# Designing against an EF-hand protein from Peronosporaceae: reading the interface residue by residue

The residue to notice at this site is a tyrosine on the target, sitting beside a phenylalanine, with acidic side chains on either side of the groove. The target is an EF-hand domain-containing protein from Peronosporaceae, and the sequence here may be only one domain of it. EF-hands are helix-loop-helix motifs, many of which bind calcium.

The binder was a 68-residue minibinder, changed by mutations made on the best design so far, which I'll call the parent. All structures and binding effects below are computed estimates, and nothing has been tested at the bench.

Target sequence: MAPKKSTKAQEDGISENEVRALLIGKDGNLTRDFEAVLTRLFISFLEQPTDKSLTLEKLKDFSKICNDGKPFSDEEIKEIQTYFQCDENKGLTLKGFKDMYHTQSSAEPMETWRDMKKLGCVSLSE

Starting binder: MRSPREAALKRLDREIGPDAPPWMRRLARRLLEAALEAGFQAEEFLRAVRGVRTPRALRRRLRRIGFE

In silico complex, binder last:
Amino acid sequence: MAPKKSTKAQEDGISENEVRALLIGKDGNLTRDFEAVLTRLFISFLEQPTDKSLTLEKLKDFSKICNDGKPFSDEEIKEIQTYFQCDENKGLTLKGFKDMYHTQSSAEPMETWRDMKKLGCVSLSE
Amino acid sequence: MRSPREAALKRLDREIGPDAPPWMRRLARRLLEAALEAGFQAEEFLRAVRGVRTPRALRRRLRRIGFE
């Protein structure tokens, strides 16, 4: 009897444990590479290059890419503003954005992997 | 992408552990939401409550990060 197939259902041949190791270090913090990817993503979604936070509209644009065209609902936007750091204009800060992905990646790393693929963030795949 | 609440709650369940009773999980969820509204970061809360099994321990851990 041939050995049980590894998890070939993964679209790019990477296991959940391998993905988790790319996202979350042994100390429980974001890896340096993932943190750099998140910083580049954050900057790419700023309305103006000098802004310090993502507007609600840019957050919805971001979620459309990750969720097959479905933006964050108004309720989900309120959750972001409650759960993660936002500034005086109620925009999501870089720290809030990183914390949002830290939380998701700790809970469901494959969901984050899928997000990164949809956003075109290929640097993690090496 | 998961909703922020769902992701935070799922991580909270992982941090507290499988043996915690349902009422303890409900208490922890209410405390997370209260702490976030008070301005605490989700990461601080989630790290503080790892492995907690009693409400006394939960409150002690939260006092350590300054949440009353």
């Amino acid at each position: 009897m041939a050995p049980k197939k590894s998890t070939k259902a993964q679209e790019d041949g990477i296991s959940e444990n391998e993905v988790r190791a790319l996202l979350i270090g042994k100390d429980g913090n974001l890896t340096r590479d993932f943190e750099a990817v998140l910083t580049r993503l954050f900057i790419s979604f700023l309305e103006q290059p000098t802004d310090k936070s993502l507007t609600l509209e840019k957050l919805k644009d971001f979620s459309k890419i990750c969720n097959d065209g479905k933006p964050f609902s108004d309720e989900e936007i309120k959750e972001i503003q409650t759960y993660f750091q936002c500034d005086e204009n109620k925009g999501l800060t870089l720290k809030g954005f990183k914390d949002m992905y830290h939380t998701q990646s700790s809970a469901e790393p494959m969901e984050t992997w899928r997000d990164m693929k949809k956003l075109g963030c290929v640097s993690l795949s090496e | 992408m998961r909703s922020p609440r769902e992701a935070a709650l799922k991580r909270l369940d992982r941090e507290i552990g499988p043996d915690a009773p349902p009422w303890m999980r409900r208490l922890a969820r209410r405390l997370l939401e209260a702490a976030l509204e008070a301005g605490f970061q989700a990461e601080e809360f989630l790290r503080a409550v790892r492995g907690v099994r009693t409400p006394r321990a939960l409150r002690r851990r939260l006092r350590r990060i300054g949440f009353e």

That tyrosine is the target's Y83, and its neighbor is F84. In the starting model, the binder's helix 1 and helix 2 both leaned on Y83. The binder's N-terminal loop ran past the target's F72, M100 and Y101, close to the acidic E108, E111 and D115.

## Helix 1 against Y83

Relative to the parent, A8Q was predicted to weaken the association with the target. A8 sits on the binder's helix 1, where its small side chain rested against the target's Y83. The model did not settle on a reliable placement for Q8, so the contacts can't explain much. My inference is that a longer, polar side chain suits this tight spot beside an aromatic ring poorly. The parent kept A8.

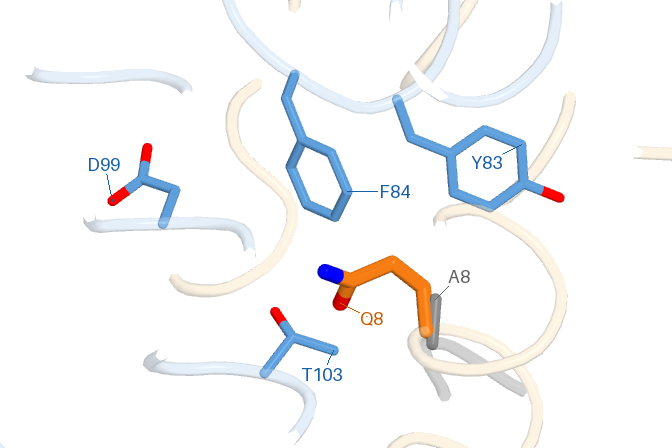
A8Q on the binder, modeled on the earlier design's pose, with the old side chain in gray, the new one in orange and the target's Y83, F84, D99 and T103 in blue. In every panel, a dashed line is a polar contact in that particular model; the text goes by what most predictions agree on, which may be fewer bonds.

## The N-terminal loop and helix 3

The R2M mutant should bind the target far more avidly than the parent, according to the model. Position 2 is in the binder's N-terminal loop. R2 had formed a salt bridge with the target's E108. M2 gave that up but kept its backbone hydrogen bond to Q104 and lay against Q104, E108 and E111. Next door, M1 gained contact with S63 and C66. The likely gain was better burial of the loop's nonpolar side chains. R2M was carried forward.

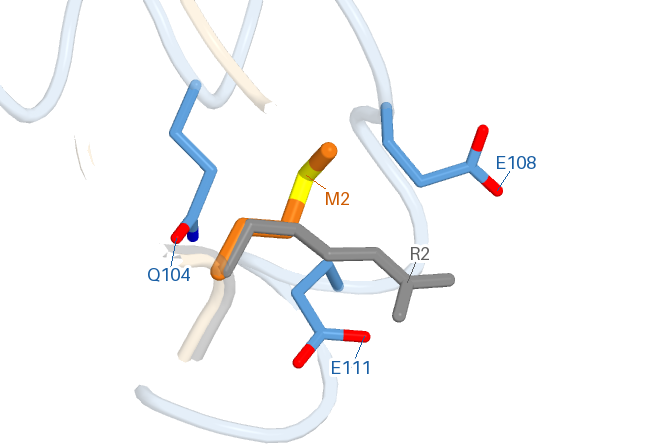
R2M in the binder's N-terminal loop, with the target's Q104, E108 and E111.

Predicted binding to the target after S3R + L46F: improved, tentatively. In the N-terminal loop, S3 had touched only the target's E76, whereas R3 reached E76 and E79 and formed a salt bridge with E79. On helix 3, L46 had grazed T103, and F46 made fuller contact with it. Opposite charge at position 3 and a larger side chain at 46 both look favorable, but this mutant can't divide the credit. Both mutations joined the parent.

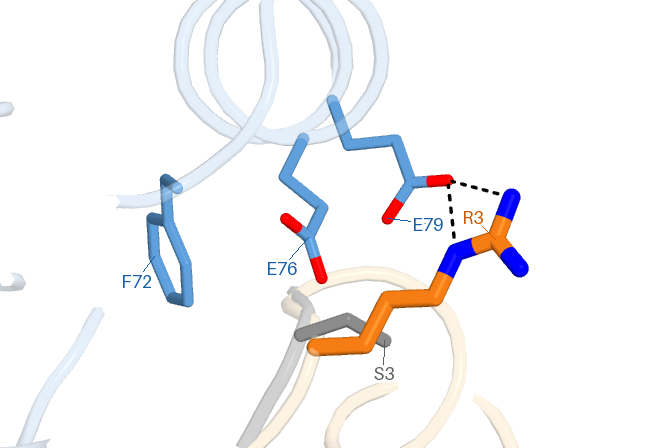
S3R in the binder's N-terminal loop, with the target's F72, E76 and E79.

Predicted binding verdict, F46K in the binder: much worse. This was a single change on helix 3, so the effect belongs to position 46. F46 had been in contact with the target's T103, and K46 hardly reached it. R11 also exchanged its packing against H102 for a hydrogen bond to the same residue. Presumably a charged, flexible lysine couldn't replace the contact made by the aromatic ring. F46 stayed.

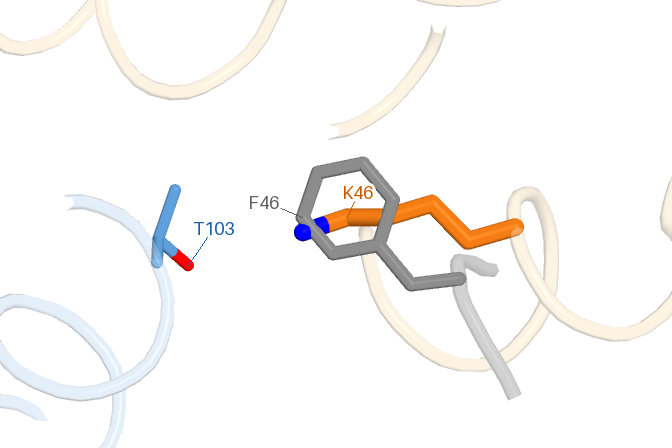
F46K on the binder's helix 3, with the target's T103.

The model suggests that M2R + R3S left affinity for the target far lower than before. Both positions are in the N-terminal loop. R2 regained the salt bridge with the target's E108, but S3 lost the one R3 had made with E79, and M1 came away from F62, S63 and C66. One salt bridge was thus exchanged for another while nonpolar contact was lost, which probably explains the drop. The two mutations can't be separated here, and the parent kept M2 and R3.

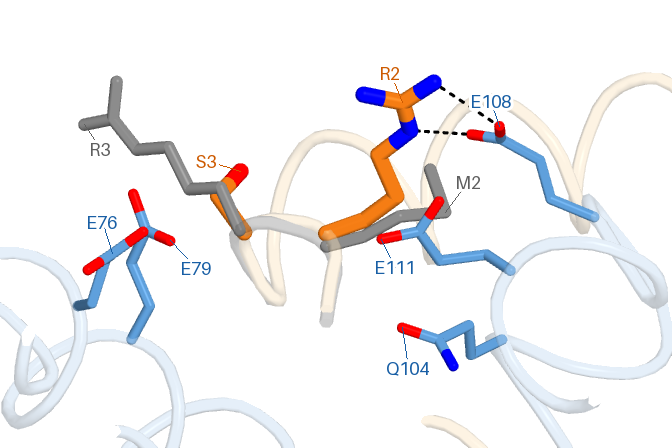
M2R and R3S in the binder's N-terminal loop, with the target's E76, E79, Q104, E108 and E111.

## Helix 2 and the edges of the groove

Relative to the parent, L32F + E68N was predicted to leave the association with the target about the same. L32, on helix 2, had only brushed the target's Y83, and F32 held no steady contact in this model. Position 68, in the C-terminal loop, touched nothing before or after. With so little changed at the interface, a flat result is unsurprising. Neither mutation was kept.

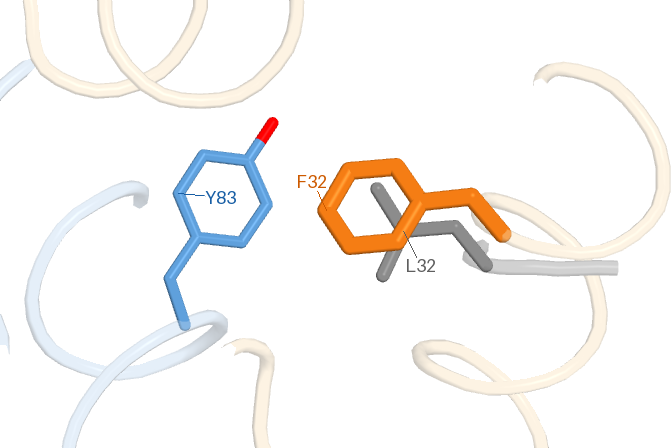
L32F on the binder's helix 2, with the target's Y83.

The M1L + P4I + A7E + L36M mutant should bind the target far less avidly than the parent. In the N-terminal loop, L1 kept its backbone hydrogen bonds to the target's N67, E111 and D115, but traded M100 for Y101. At the start of helix 1, I4 left F72 and E76 for Y83, F84 and M100. Farther along that helix, E7 still met Q104, while on helix 2 M36 lost T82. R3 and R5 also lost their packing against E79. The likeliest reading is that the new side-chain shapes disturbed their neighbors, but four simultaneous changes leave the culprit open. The parent was unchanged.

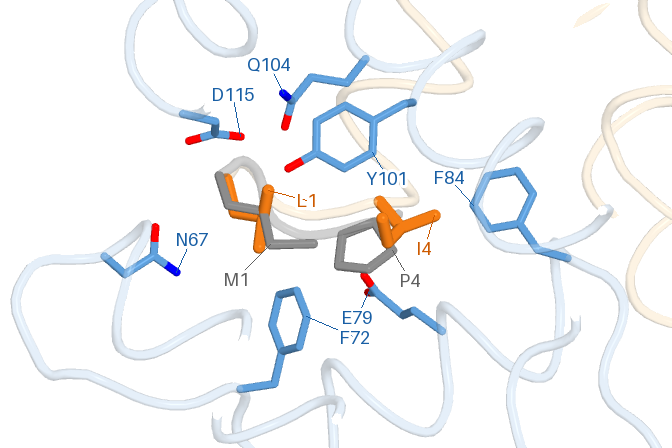
M1L and P4I at the binder's N-terminus, with the target's N67, F72, E79, F84, Y101, Q104 and D115.

Predicted binding to the target after R3K + R11F: reduced, tentatively. In the loop, K3 moved its salt bridge from the target's E79 to E76. On helix 1, F11 still covered H102, T103 and S106 but lost R11's hydrogen bond to T103, since phenylalanine's side chain can't form one. That loss may have mattered, although E43 picked up a hydrogen bond to T103. The parent retained both arginines.

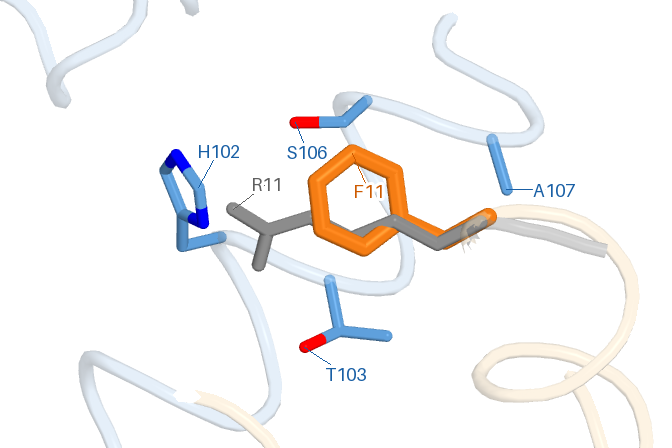
R11F on the binder's helix 1, with the target's H102, T103, S106 and A107.

Predicted binding verdict, M1H + E43M in the binder: worse. In the N-terminal loop, H1 gained hydrogen bonds to the target's S63 and N67 but lost contact with F62 and M100. On helix 3, M43 removed a negative charge from beside D99 and reached H102, yet R11 lost both H102 and its hydrogen bond to T103. A polar ring probably suits the nonpolar surroundings of position 1 less well than methionine does. The share due to E43M is unknown, and neither mutation was kept.

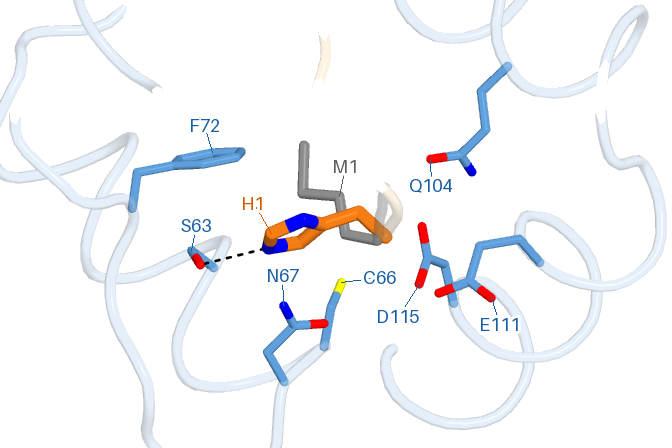
M1H at the binder's N-terminus, with the target's S63, C66, N67, F72, Q104, E111 and D115.

## The loop, helix 2 and the turn into helix 3

The model suggests that M2R + L32F + L36T + Q41L left affinity for the target higher than before. In the N-terminal loop, R2 now bridged the target's E111 and D115, and its side chain hydrogen-bonded to N67 and to the backbone of C66, despite the like charge of R114 nearby. M1 gave up F62, S63 and C66. On helix 2, F32 now met Y83, and T36 kept Y83 but lost T82. In the loop before helix 3, L41 dropped Q41's hydrogen bond to K95 and added contact with F84. Added charge pairing and aromatic contact are plausible causes, though the group can't be divided. All four mutations were carried forward.

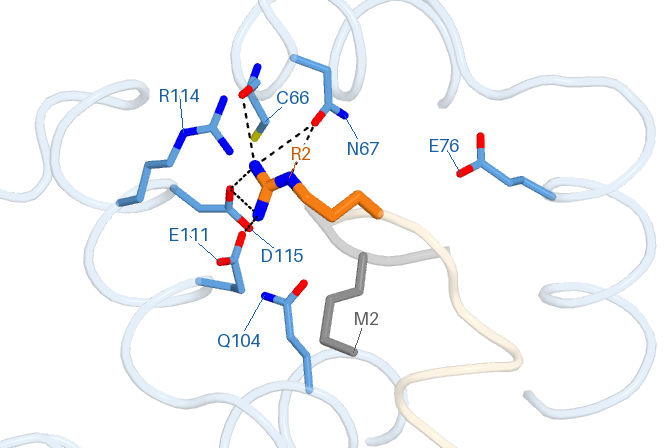
M2R in the binder's N-terminal loop, with the target's C66, N67, E76, Q104, E111, R114 and D115.

## Helix 1 again, and its neighbors

Relative to the parent, A8M + R14K was predicted to weaken the association with the target greatly. Both positions are on helix 1. M8 touched Y83, F84 and T103 on the target, more than A8 had, but F46 lost its contact with T103. K14 gave up R14's packing against R20 and its hydrogen bond to the backbone of S106. Extra bulk at position 8 may have crowded out F46, but the pair wasn't separated. The parent kept A8 and R14.

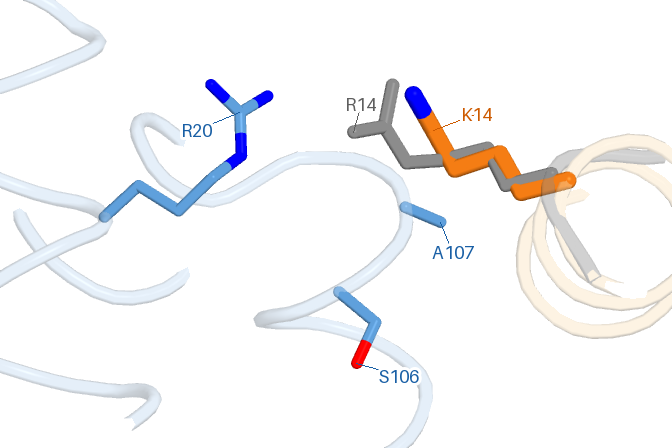
R14K on the binder's helix 1, with the target's R20, S106 and A107.

The P4W + R11Y mutant should bind the target far less avidly than the parent. At the start of helix 1, W4 spread over Y83, F84, M100 and Q104 but left E76 and E79, keeping only a backbone hydrogen bond to the latter. M1 was cut off from M100 and Y101. Farther along the helix, Y11 lost T103. The size of tryptophan probably displaced M1, though R11Y may share the blame. Neither was adopted.

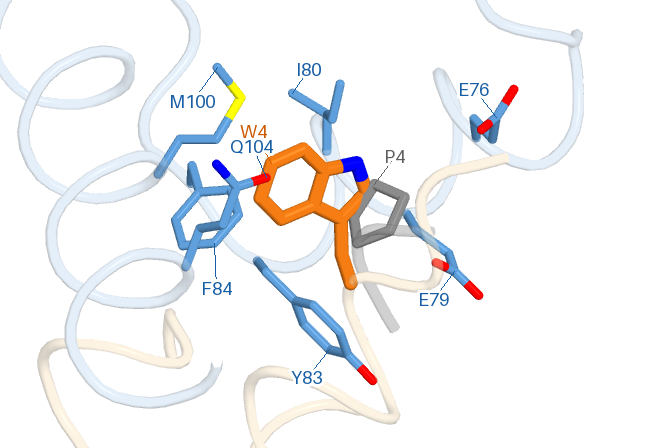
P4W at the start of the binder's helix 1, with the target's E76, E79, I80, Y83, F84, M100 and Q104.

Predicted binding to the target after M1F + R5A + A42L + E43K: sharply reduced, tentatively. In the loop, F1 held a wide set of contacts, including the target's F62 and F72. On helix 1, A5 kept what R5 had at E79 and Y83. On helix 3, K43 gained a salt bridge with D99, but L42 lost A42's backbone hydrogen bond with Y83. R2 also lost its hydrogen bonds to C66 and N67. Leucine's added size may have pushed the backbones apart, but four changes came together. The parent stood.

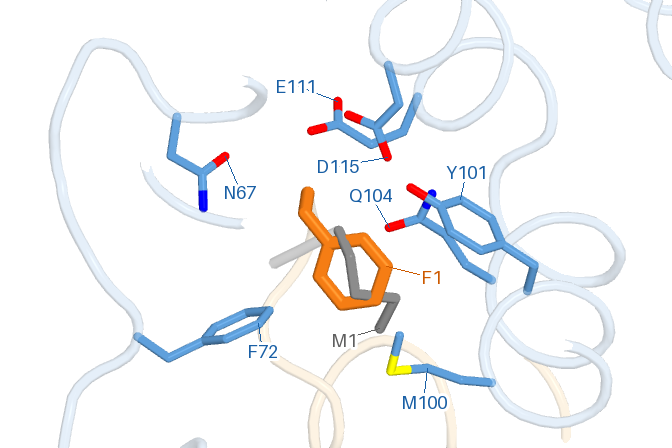
M1F at the binder's N-terminus, with the target's N67, F72, M100, Y101, Q104, E111 and D115.

Predicted binding verdict, A7R + R14L in the binder: steady. Both lie on helix 1. R7 reached the target's Q104, A107 and E108, where A7 had made only slight contact. L14 lost R14's packing against R20 and its hydrogen bond to S106. R2 again lost its hydrogen bonds to C66 and N67. The new contacts, including an arginine near acidic E108, may have offset the losses. Neither was kept.

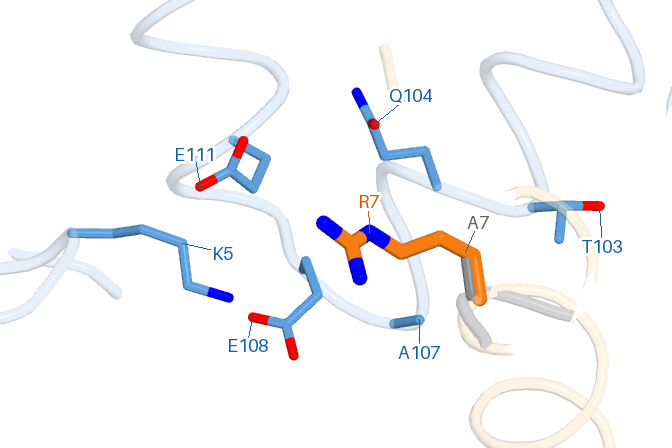
A7R on the binder's helix 1, with the target's K5, T103, Q104, A107, E108 and E111.

## Position 2 and the end of helix 2

The model suggests that R2M left affinity for the target about where it was. In the N-terminal loop, M2 lost R2's salt bridges with E111 and D115 and its hydrogen bonds to C66 and N67. In return it lay against Q104, E108 and E111, while M1 recovered F62, S63 and C66. Polar and nonpolar contacts seem to have balanced out. The parent kept R2.

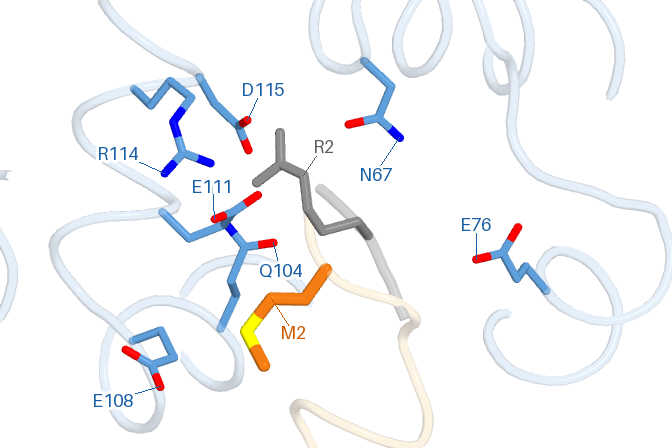
R2M in the binder's N-terminal loop, with the target's N67, E76, Q104, E108, E111, R114 and D115.

Relative to the parent, R2L was predicted to leave the association with the target much the same. L2 made the same contacts as M2 had, and M1 again returned to F62, S63 and C66. The same trade of charge for nonpolar contact probably applies. R2 remained.

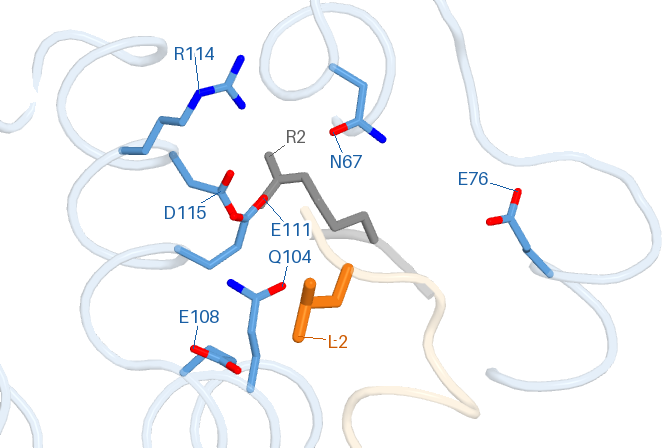
R2L in the binder's N-terminal loop, with the target's N67, E76, Q104, E108, E111, R114 and D115.

The E37D mutant should bind the target about as the parent does. On helix 2, both E37 and D37 only grazed the target's T82. The charge was the same and the side chain merely shorter, so little was at stake. E37 was retained.

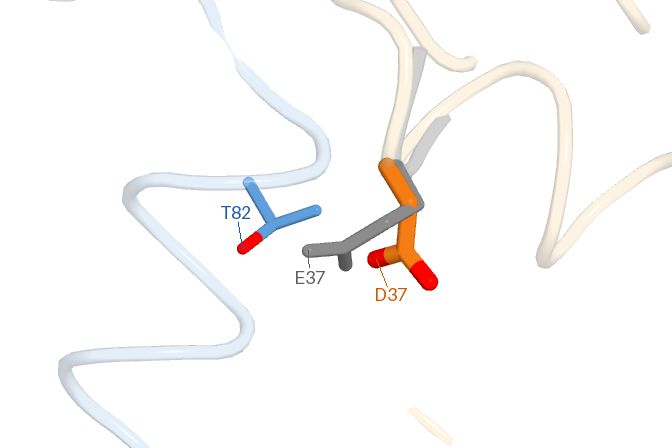
E37D on the binder's helix 2, with the target's T82.

The best design overall was therefore the M2R + L32F + L36T + Q41L mutant. It differs from the start by S3R, L32F, L36T, Q41L and L46F, with position 2 back to arginine, and is predicted to bind far better than the starting design.

Best design: MRRPREAALKRLDREIGPDAPPWMRRLARRLFEAATEAGFLAEEFFRAVRGVRTPRALRRRLRRIGFE

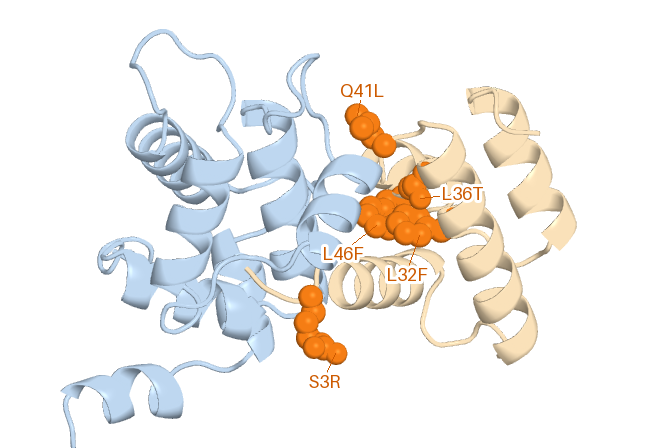
The whole complex, with the target in pale blue, the binder in pale orange and the side chains that differ from the start as orange spheres.

## What this target wants from a binder

The predictions favor a small residue at position 8, against the target's Y83: glutamine alone was worse, and methionine was in a much worse pair. Position 46 favors an aromatic side chain near T103, and lysine there is the clearest thing to avoid.

In the N-terminal loop, methionine at position 1 looks best, since leucine, histidine and phenylalanine all appeared in losing groups. Arginine at position 3 suits the acidic E76 and E79, though its benefit was never isolated. Position 2 depends on context: methionine beat arginine by a wide margin in the starting design, but arginine, methionine and leucine came out level in the best one.

Proline at 4, arginine at 11, alanine at 42 and glutamate at 43 are cautious choices, because their replacements lost only in company. F32, T36 and L41 came in together, so they are best kept as a set. Positions 7, 14 and 37 tolerated at least one change. The broader lesson is that a new contact is predicted to help only if its neighbors keep theirs.